# A minibinder for a Pirellulales plasmid stabilization system protein

The target, a plasmid stabilization system protein from Pirellulales: MSDRPLFIRPEAKQDLGEARAWYDQQQEGLGSEFLAKVYERFEEIEQSPQHYAAGYHGVRAANVDRFPYIVRFAEINSRIEVIAVHHGSRNPSEWRRRAGN

The starting design, a minibinder of 94 residues: QEYHDLLIPFKSKKSVELAIKAGKEVGITDYELNDYGNLMFYIPEDELSEETEKELEELWEEIANILEENGTDSLDDEDAEKIIEKFKKILEKR

The site spans target strands carrying Ala54, Asn63, Ile70 and Arg72, a loop from Val64 to Pro68, a stretch from His87 to Arg96, and the helical residues Trp22 and Tyr23. The binder meets it with a three-stranded sheet, its second helix and several loops. Structures and outcomes alike are computed, and none has been confirmed by experiment.

## The binder's sheet and its flanking residues

Round 1 combines p.Tyr3Met, p.Glu32Gln and p.Ala64Gly. In terms of predicted binding, this is neither a gain nor a loss relative to the starting design. Binder Met3 keeps the hydrogen bond to target Ala54, which joins backbone to backbone and so needs no particular side chain. Met3 also packs against target Ala53 and Gln32 against target Tyr52, while binder Asp73 loses its hydrogen bond to target Tyr23. The mutations are set aside.

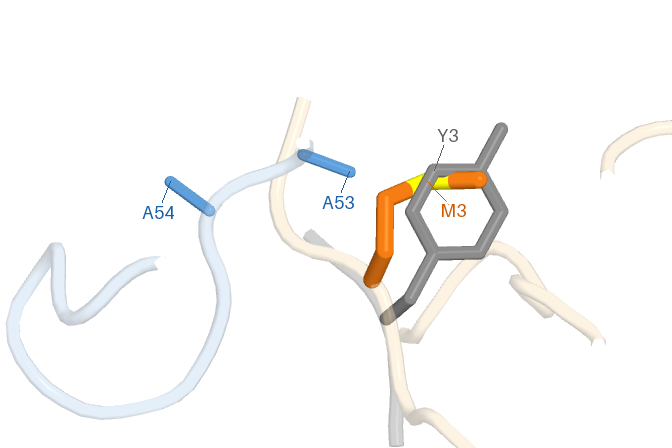
The p.Tyr3Met mutation beside target Ala53 and Ala54, with the old side chain gray, the new one orange and target residues blue. Throughout, dashed lines are the polar contacts of just the one model drawn; some don't hold up in repeat predictions, and the text doesn't count them.

Round 2 pairs p.Asn38Arg with p.Glu57Ala, which is predicted to be unfavorable for binding. Originally, binder Asn38 on the third strand hydrogen-bonds to the backbone of target Arg66 and rests on Pro68, while binder Glu57 on the second helix forms a salt bridge with target Arg96. The variant has no reliable placement. Either the long cation beside Arg66 or the missing carboxylate could be responsible.

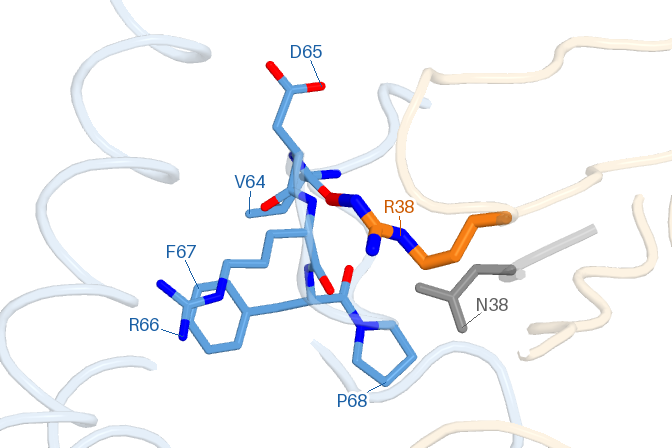
The p.Asn38Arg mutation beside the target loop from Val64 to Pro68.

With p.Leu7Ile in place for round 3, the target is predicted to be engaged worse than by the best design so far. Binder Leu7 reaches from the first strand to target Pro68, Ile70 and Gly88, but with isoleucine no convincing complex emerges. The two are similarly hydrophobic, so I suspect shape: isoleucine branches right next to the backbone and may fit this patch poorly.

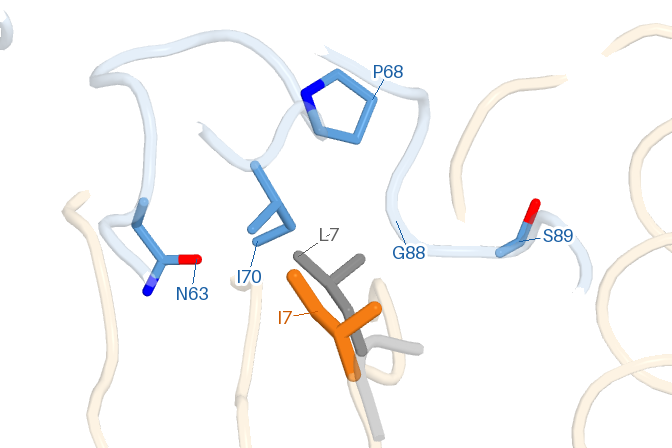
The p.Leu7Ile mutation among target Asn63, Pro68, Ile70, Gly88 and Ser89.

Introduced together in round 4, p.Asp5Trp and p.Leu67Trp give a predicted affinity that is compromised. Binder Asp5, on the first strand, has a salt bridge with target Arg72, whereas binder Leu67, on the second helix, only grazes target His87 and Ser89. The variant's position on the target is uncertain, and lost charge cannot be separated from added bulk.

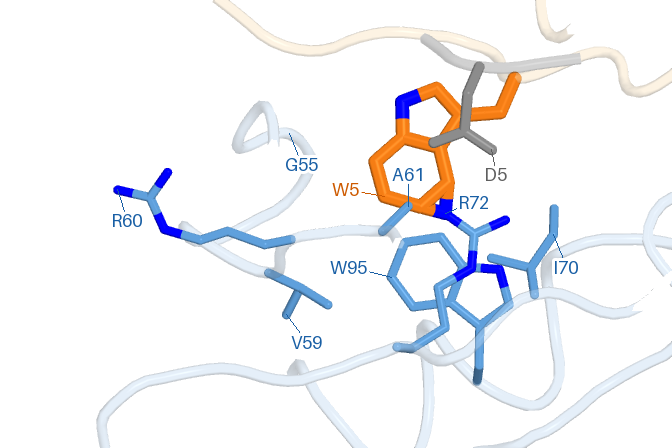
The p.Asp5Trp mutation near target Ala61, Ile70, Arg72 and Trp95.

Round 5 tests p.Asp5Gly alone, and in terms of predicted binding it is a step backward from the best design so far. Again there is no dependable complex. Glycine adds no bulk, which points to the lost salt bridge with target Arg72, although its flexibility could also loosen the strand.

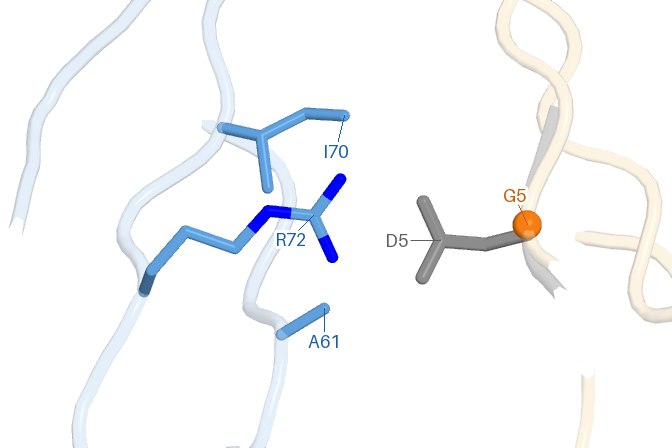
The p.Asp5Gly variant laid onto the earlier design's pose, near target Ala61, Ile70 and Arg72.

## The binder's loops and the adjoining strands

Round 6 brings p.Tyr36Gln and p.Leu67Asn, a pair predicted to be neutral for binding. In its binder loop, Gln36 lies against target Arg66 as the tyrosine does, and binder Asn67 is as peripheral as the leucine. Binder Asn34 gains contacts along target Asp65 to Phe67. Neither mutated position seems to demand a hydrophobic side chain, but the starting design remains the best so far.

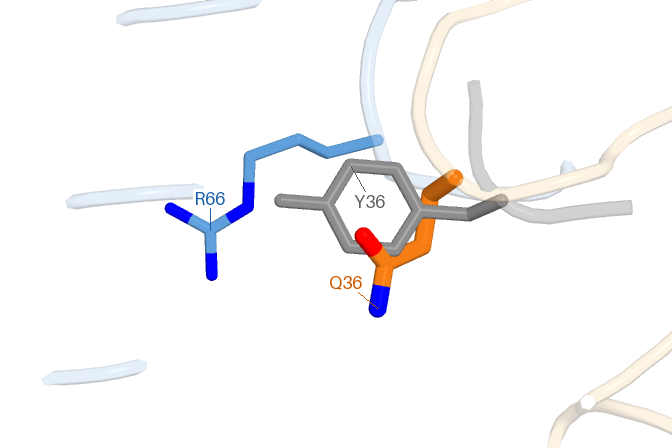
The p.Tyr36Gln mutation beside target Arg66.

With p.Glu2Tyr in round 7, the target is predicted to be engaged better than by the best design so far. Near the binder's N terminus, Glu2 packs only on target Gly55, while the tyrosine spreads over Ala54, Gly55 and Gly58. Such small residues leave the backbone exposed, and a flat ring probably covers it better than a carboxylate that prefers water. Tyr2 is carried forward.

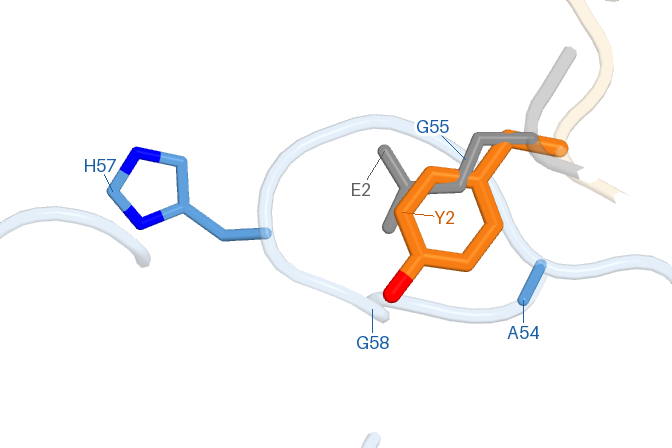
The p.Glu2Tyr mutation beside target Ala54, Gly55, His57 and Gly58.

In round 8, p.Gln1Leu, p.Leu7Ala and p.Leu67Thr give an affinity that is predicted to be compromised. Binder positions 1 and 67 remain marginal, but Ala7 keeps only target Gly88, giving up Pro68 and Ile70. Binder Tyr2 also loses target Gly58, and binder Asn38 its hydrogen bond, though Pro9 and Asn34 gain contacts. An underfilled patch at position 7 is the likeliest cause, but it is not isolated here.

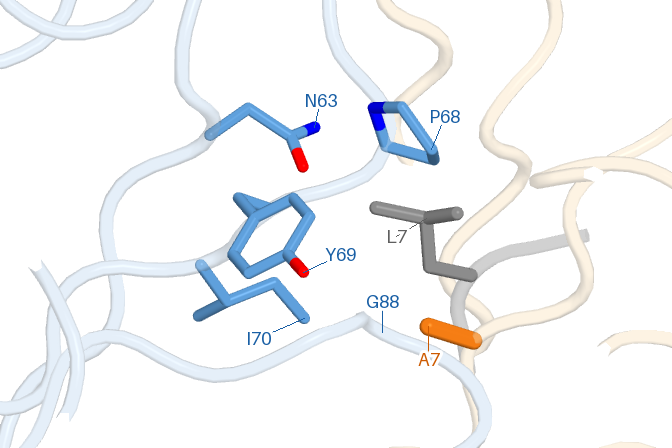
The p.Leu7Ala mutation among target Asn63, Pro68, Tyr69, Ile70 and Gly88.

Round 9 combines p.Asp5Ser, p.Glu45Asp and p.Asp73Glu. In terms of predicted binding, this is a long step backward, and the binder can no longer be placed with confidence. Serine cannot form the salt bridge to target Arg72. Binder Asp73, in a loop, packs on target Trp22 and Pro68 and hydrogen-bonds to Tyr23, an arrangement a longer acid might upset. Binder Glu45 only skims target Gly55 and Tyr56. The blame cannot be divided among the three.

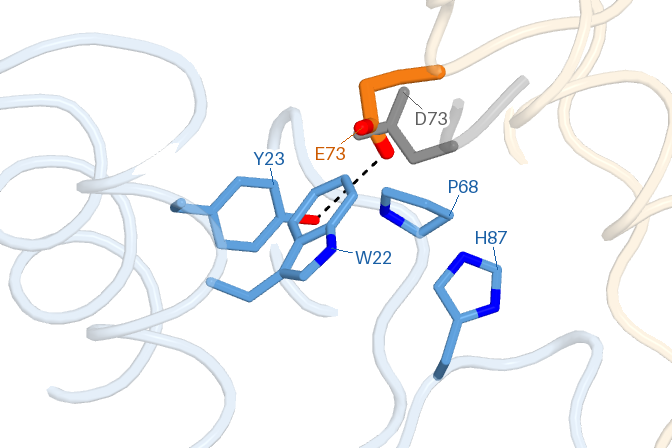
The p.Asp73Glu mutation near target Trp22, Tyr23, Pro68 and His87.

Round 10 makes p.Asn34Asp, which is predicted to be strongly unfavorable for binding. In the best design so far, Asn34 on the binder's second strand only brushes target Val64 to Phe67, yet the variant yields no trustworthy complex. Another negative charge near target Asp65 might be unwelcome in this setting, but such light contacts do not explain so large an effect.

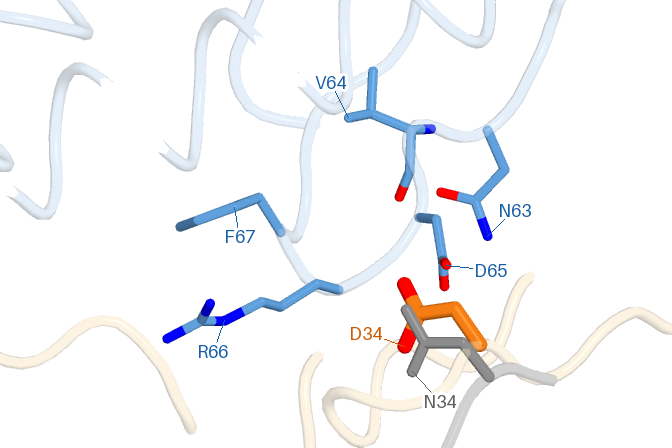
The p.Asn34Asp variant laid onto the earlier design's pose, beside target Asn63 to Phe67.

## Around target Ser89 and the loop at Asp65

With p.Trp60Tyr in round 11, the target is predicted to be engaged about as well as by the best design so far. From the binder's second helix, either ring packs on target Ser89 and Pro92, and binder His4 gains a hydrogen bond to target Arg96. The smaller aromatic seems sufficient, but the mutation is not adopted here.

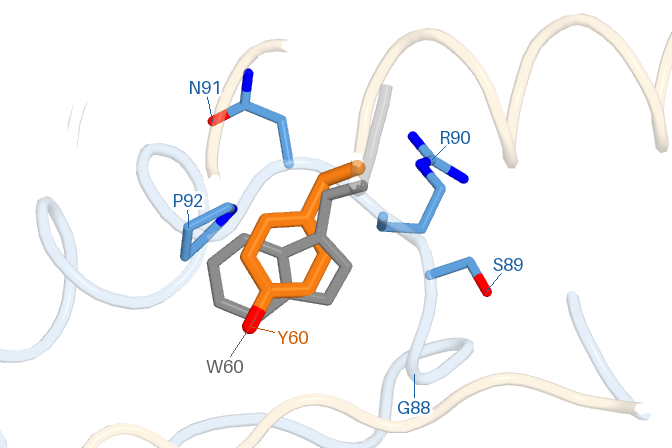
The p.Trp60Tyr mutation beside target Gly88 to Pro92.

Round 12 introduces p.Leu7Met together with p.Trp60Tyr, and the predicted affinity is improved. Binder Met7 retains target Pro68, Ile70 and Gly88 and adds a hydrogen bond from its backbone to Ser89. Tyr60 packs as the tryptophan does, and the backbone of binder Asp73 now bonds to target His87. Since Tyr60 alone is neutral, methionine probably makes the difference, its long, unbranched chain settling in where isoleucine and alanine may not. Both mutations are carried forward.

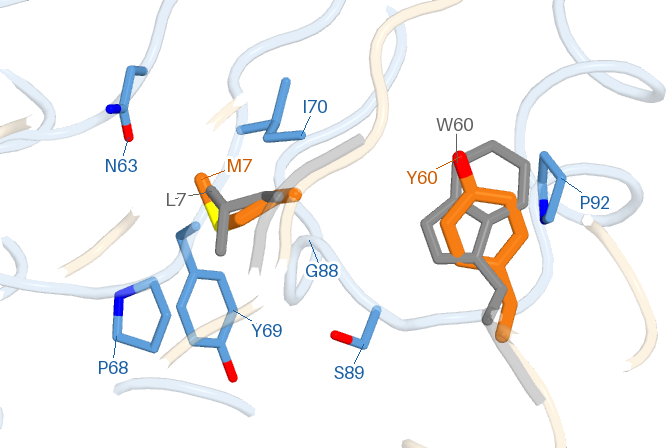
The p.Leu7Met and p.Trp60Tyr mutations with target Pro68, Ile70, Gly88, Ser89 and Pro92.

Round 13 makes p.Glu32Ala, p.Asp35Pro and p.Ile63Leu. In terms of predicted binding, these are a step backward from the best design so far. Binder Ala32 still grazes target Asn63, binder Leu63 still packs on target Ser89, and Pro35 drops a faint contact with target Asp65. Binder Tyr60 even gains target Asn91. These small shifts leave the decline unexplained, though proline could constrain the binder's loop.

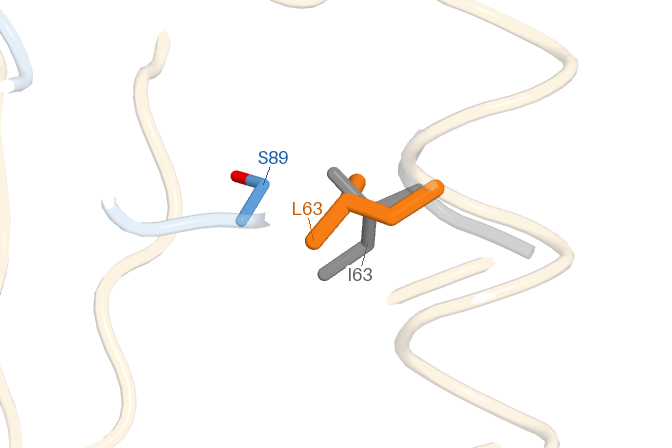
The p.Ile63Leu mutation beside target Ser89.

Round 14 tests p.Glu32Asp, which is predicted to be neutral for binding. On the binder's second strand, both acids sit at the fringe of target Asn63, so shortening the chain apparently costs little. Glu32 stays.

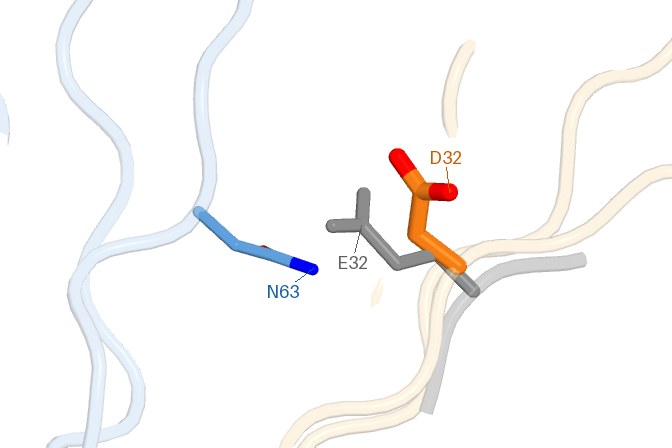
The p.Glu32Asp mutation beside target Asn63.

With p.Ile63Met in round 15, the target is predicted to be engaged far better than by the best design so far. Binder Met63 packs on target Ser89 as the isoleucine does, and nearby Tyr60 extends to target Asn91. That extra contact also appears in round 13, so it cannot explain the gain alone. An unbranched chain may let the helix seat more comfortably than isoleucine or leucine allows. Met63 is carried forward.

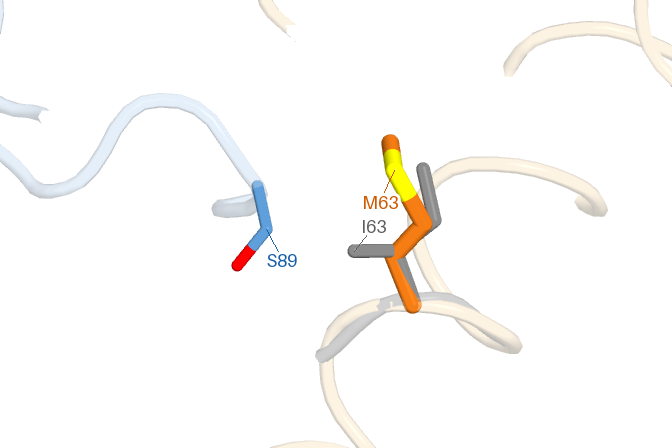
The p.Ile63Met mutation beside target Ser89.

Introduced into this newer binder in round 16, p.Asn34Asp gives a predicted affinity that is conserved. Binder Asn34 hydrogen-bonds to the backbone of target Val64 here, and the aspartate bonds to that of Arg66 instead. Binder Asp35 no longer sits close to the like charge of target Asp65, and a few other contacts come and go. The contrast with round 10 suggests that the effect depends on the rest of the interface, which may now absorb a local rearrangement. Asn34 stays.

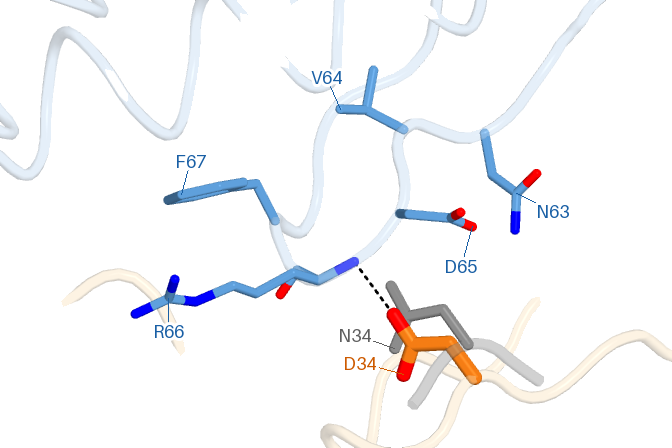
The p.Asn34Asp mutation beside target Asn63, Val64, Asp65, Arg66 and Phe67.

Round 17 makes p.Tyr60Val, and in terms of predicted binding it falls behind the best design so far. Valine keeps target Ser89 but loses Asn91 and Pro92. Binder Met63 also leaves Ser89, and binder Glu45 leaves target Gly55. A salt bridge from binder Glu57 to target Arg96 returns without making up the difference. Since tryptophan and tyrosine both serve, this position probably needs a broad ring to reach the proline.

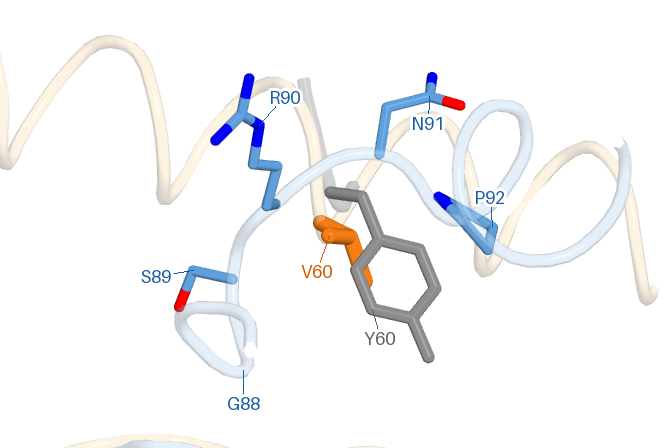
The p.Tyr60Val mutation beside target Gly88 to Pro92.

## The sheet face opposite target Asn63 and Arg72

Round 18 combines p.Met40Thr, p.Thr52Glu and p.Ala64Ser, which together are predicted to be favorable for binding. On the binder's third strand, Met40 packs on target Asn63 and Ile70, whereas Thr40 hydrogen-bonds to Asn63. Binder Glu32 now bonds to that asparagine too, Met7 packs against it, and binder Asn38 regains its bond to the backbone of target Arg66. On the helix, Glu52 has no lasting target contact and Ser64 only brushes target Ser89 and Arg90. Better polar partners for Asn63 are a plausible explanation, though no mutation is tested alone. All three are carried forward.

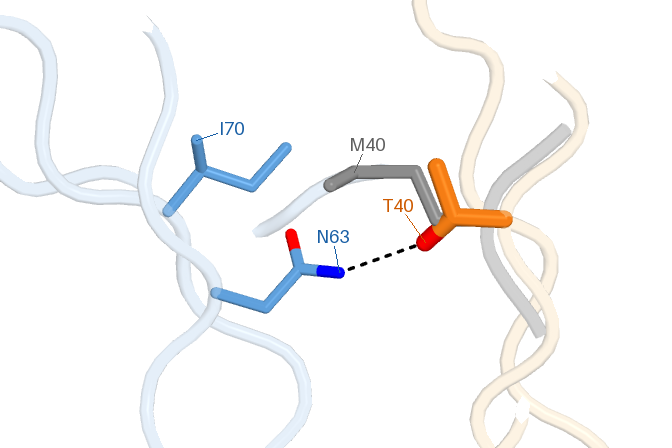
The p.Met40Thr mutation beside target Asn63 and Ile70.

With p.Asp5Glu in round 19, the target is predicted to be engaged worse than by the best design so far. The charge is preserved, yet binder Glu5 rests on target Ala61 and makes no salt bridge with Arg72. Binder Asp73 also loses its packing on target Tyr23. The extra methylene apparently carries the carboxylate out of position, so Asp5 stays.

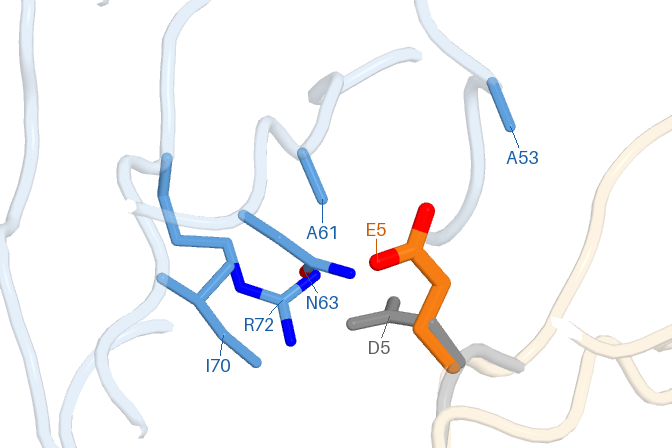
The p.Asp5Glu mutation among target Ala53, Ala61, Asn63, Ile70 and Arg72.

## What the target asks of a binder

The best design overall comes from round 18 and carries p.Glu2Tyr, p.Leu7Met, p.Met40Thr, p.Thr52Glu, p.Trp60Tyr, p.Ile63Met and p.Ala64Ser. Its interface is modelled with confidence, and it is predicted to bind far better than the starting design.

Its sequence: QYYHDLMIPFKSKKSVELAIKAGKEVGITDYELNDYGNLTFYIPEDELSEEEEKELEELYEEMSNILEENGTDSLDDEDAEKIIEKFKKILEKR

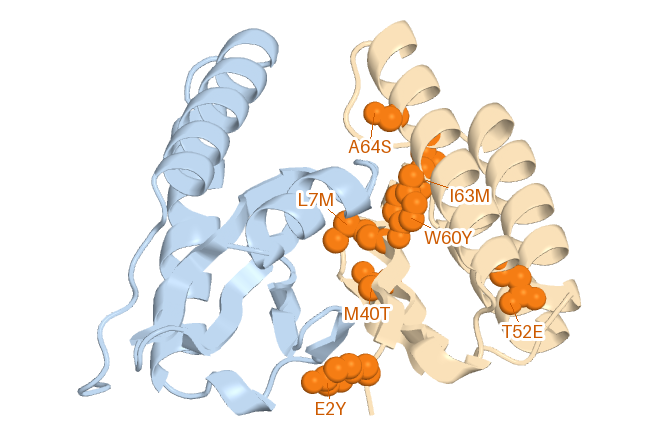
The whole final complex, with the target pale blue, the binder pale orange and the side chains that differ from the start as orange spheres.

Along the binder's first strand and the loop before it, the predictions favor tyrosine at position 2 over target Ala54, Gly55 and Gly58, backbone pairing from position 3 to Ala54, aspartate at position 5 facing Arg72, and methionine at position 7 against Pro68, Ile70 and Gly88. On the second helix, they favor an aromatic ring at position 60 across target Ser89 to Pro92, and methionine at position 63 against Ser89.

The polar contacts are less individually tested. Binder Thr40 and Glu32 hydrogen-bond to target Asn63, binder Asn38 to the backbone of target Arg66, and binder Asp73 to target Tyr23 and His87. In the final model, the salt bridge to target Arg96 comes from binder Glu53.

The predictions argue against replacing binder Asp5, even with glutamate, against isoleucine and probably alanine at position 7, and against trading the ring at position 60 for a small side chain such as valine. Aspartate at position 34 is a risk that depends on its surroundings, while the side chains at binder positions 3, 36 and 67 appear to leave some room for variation.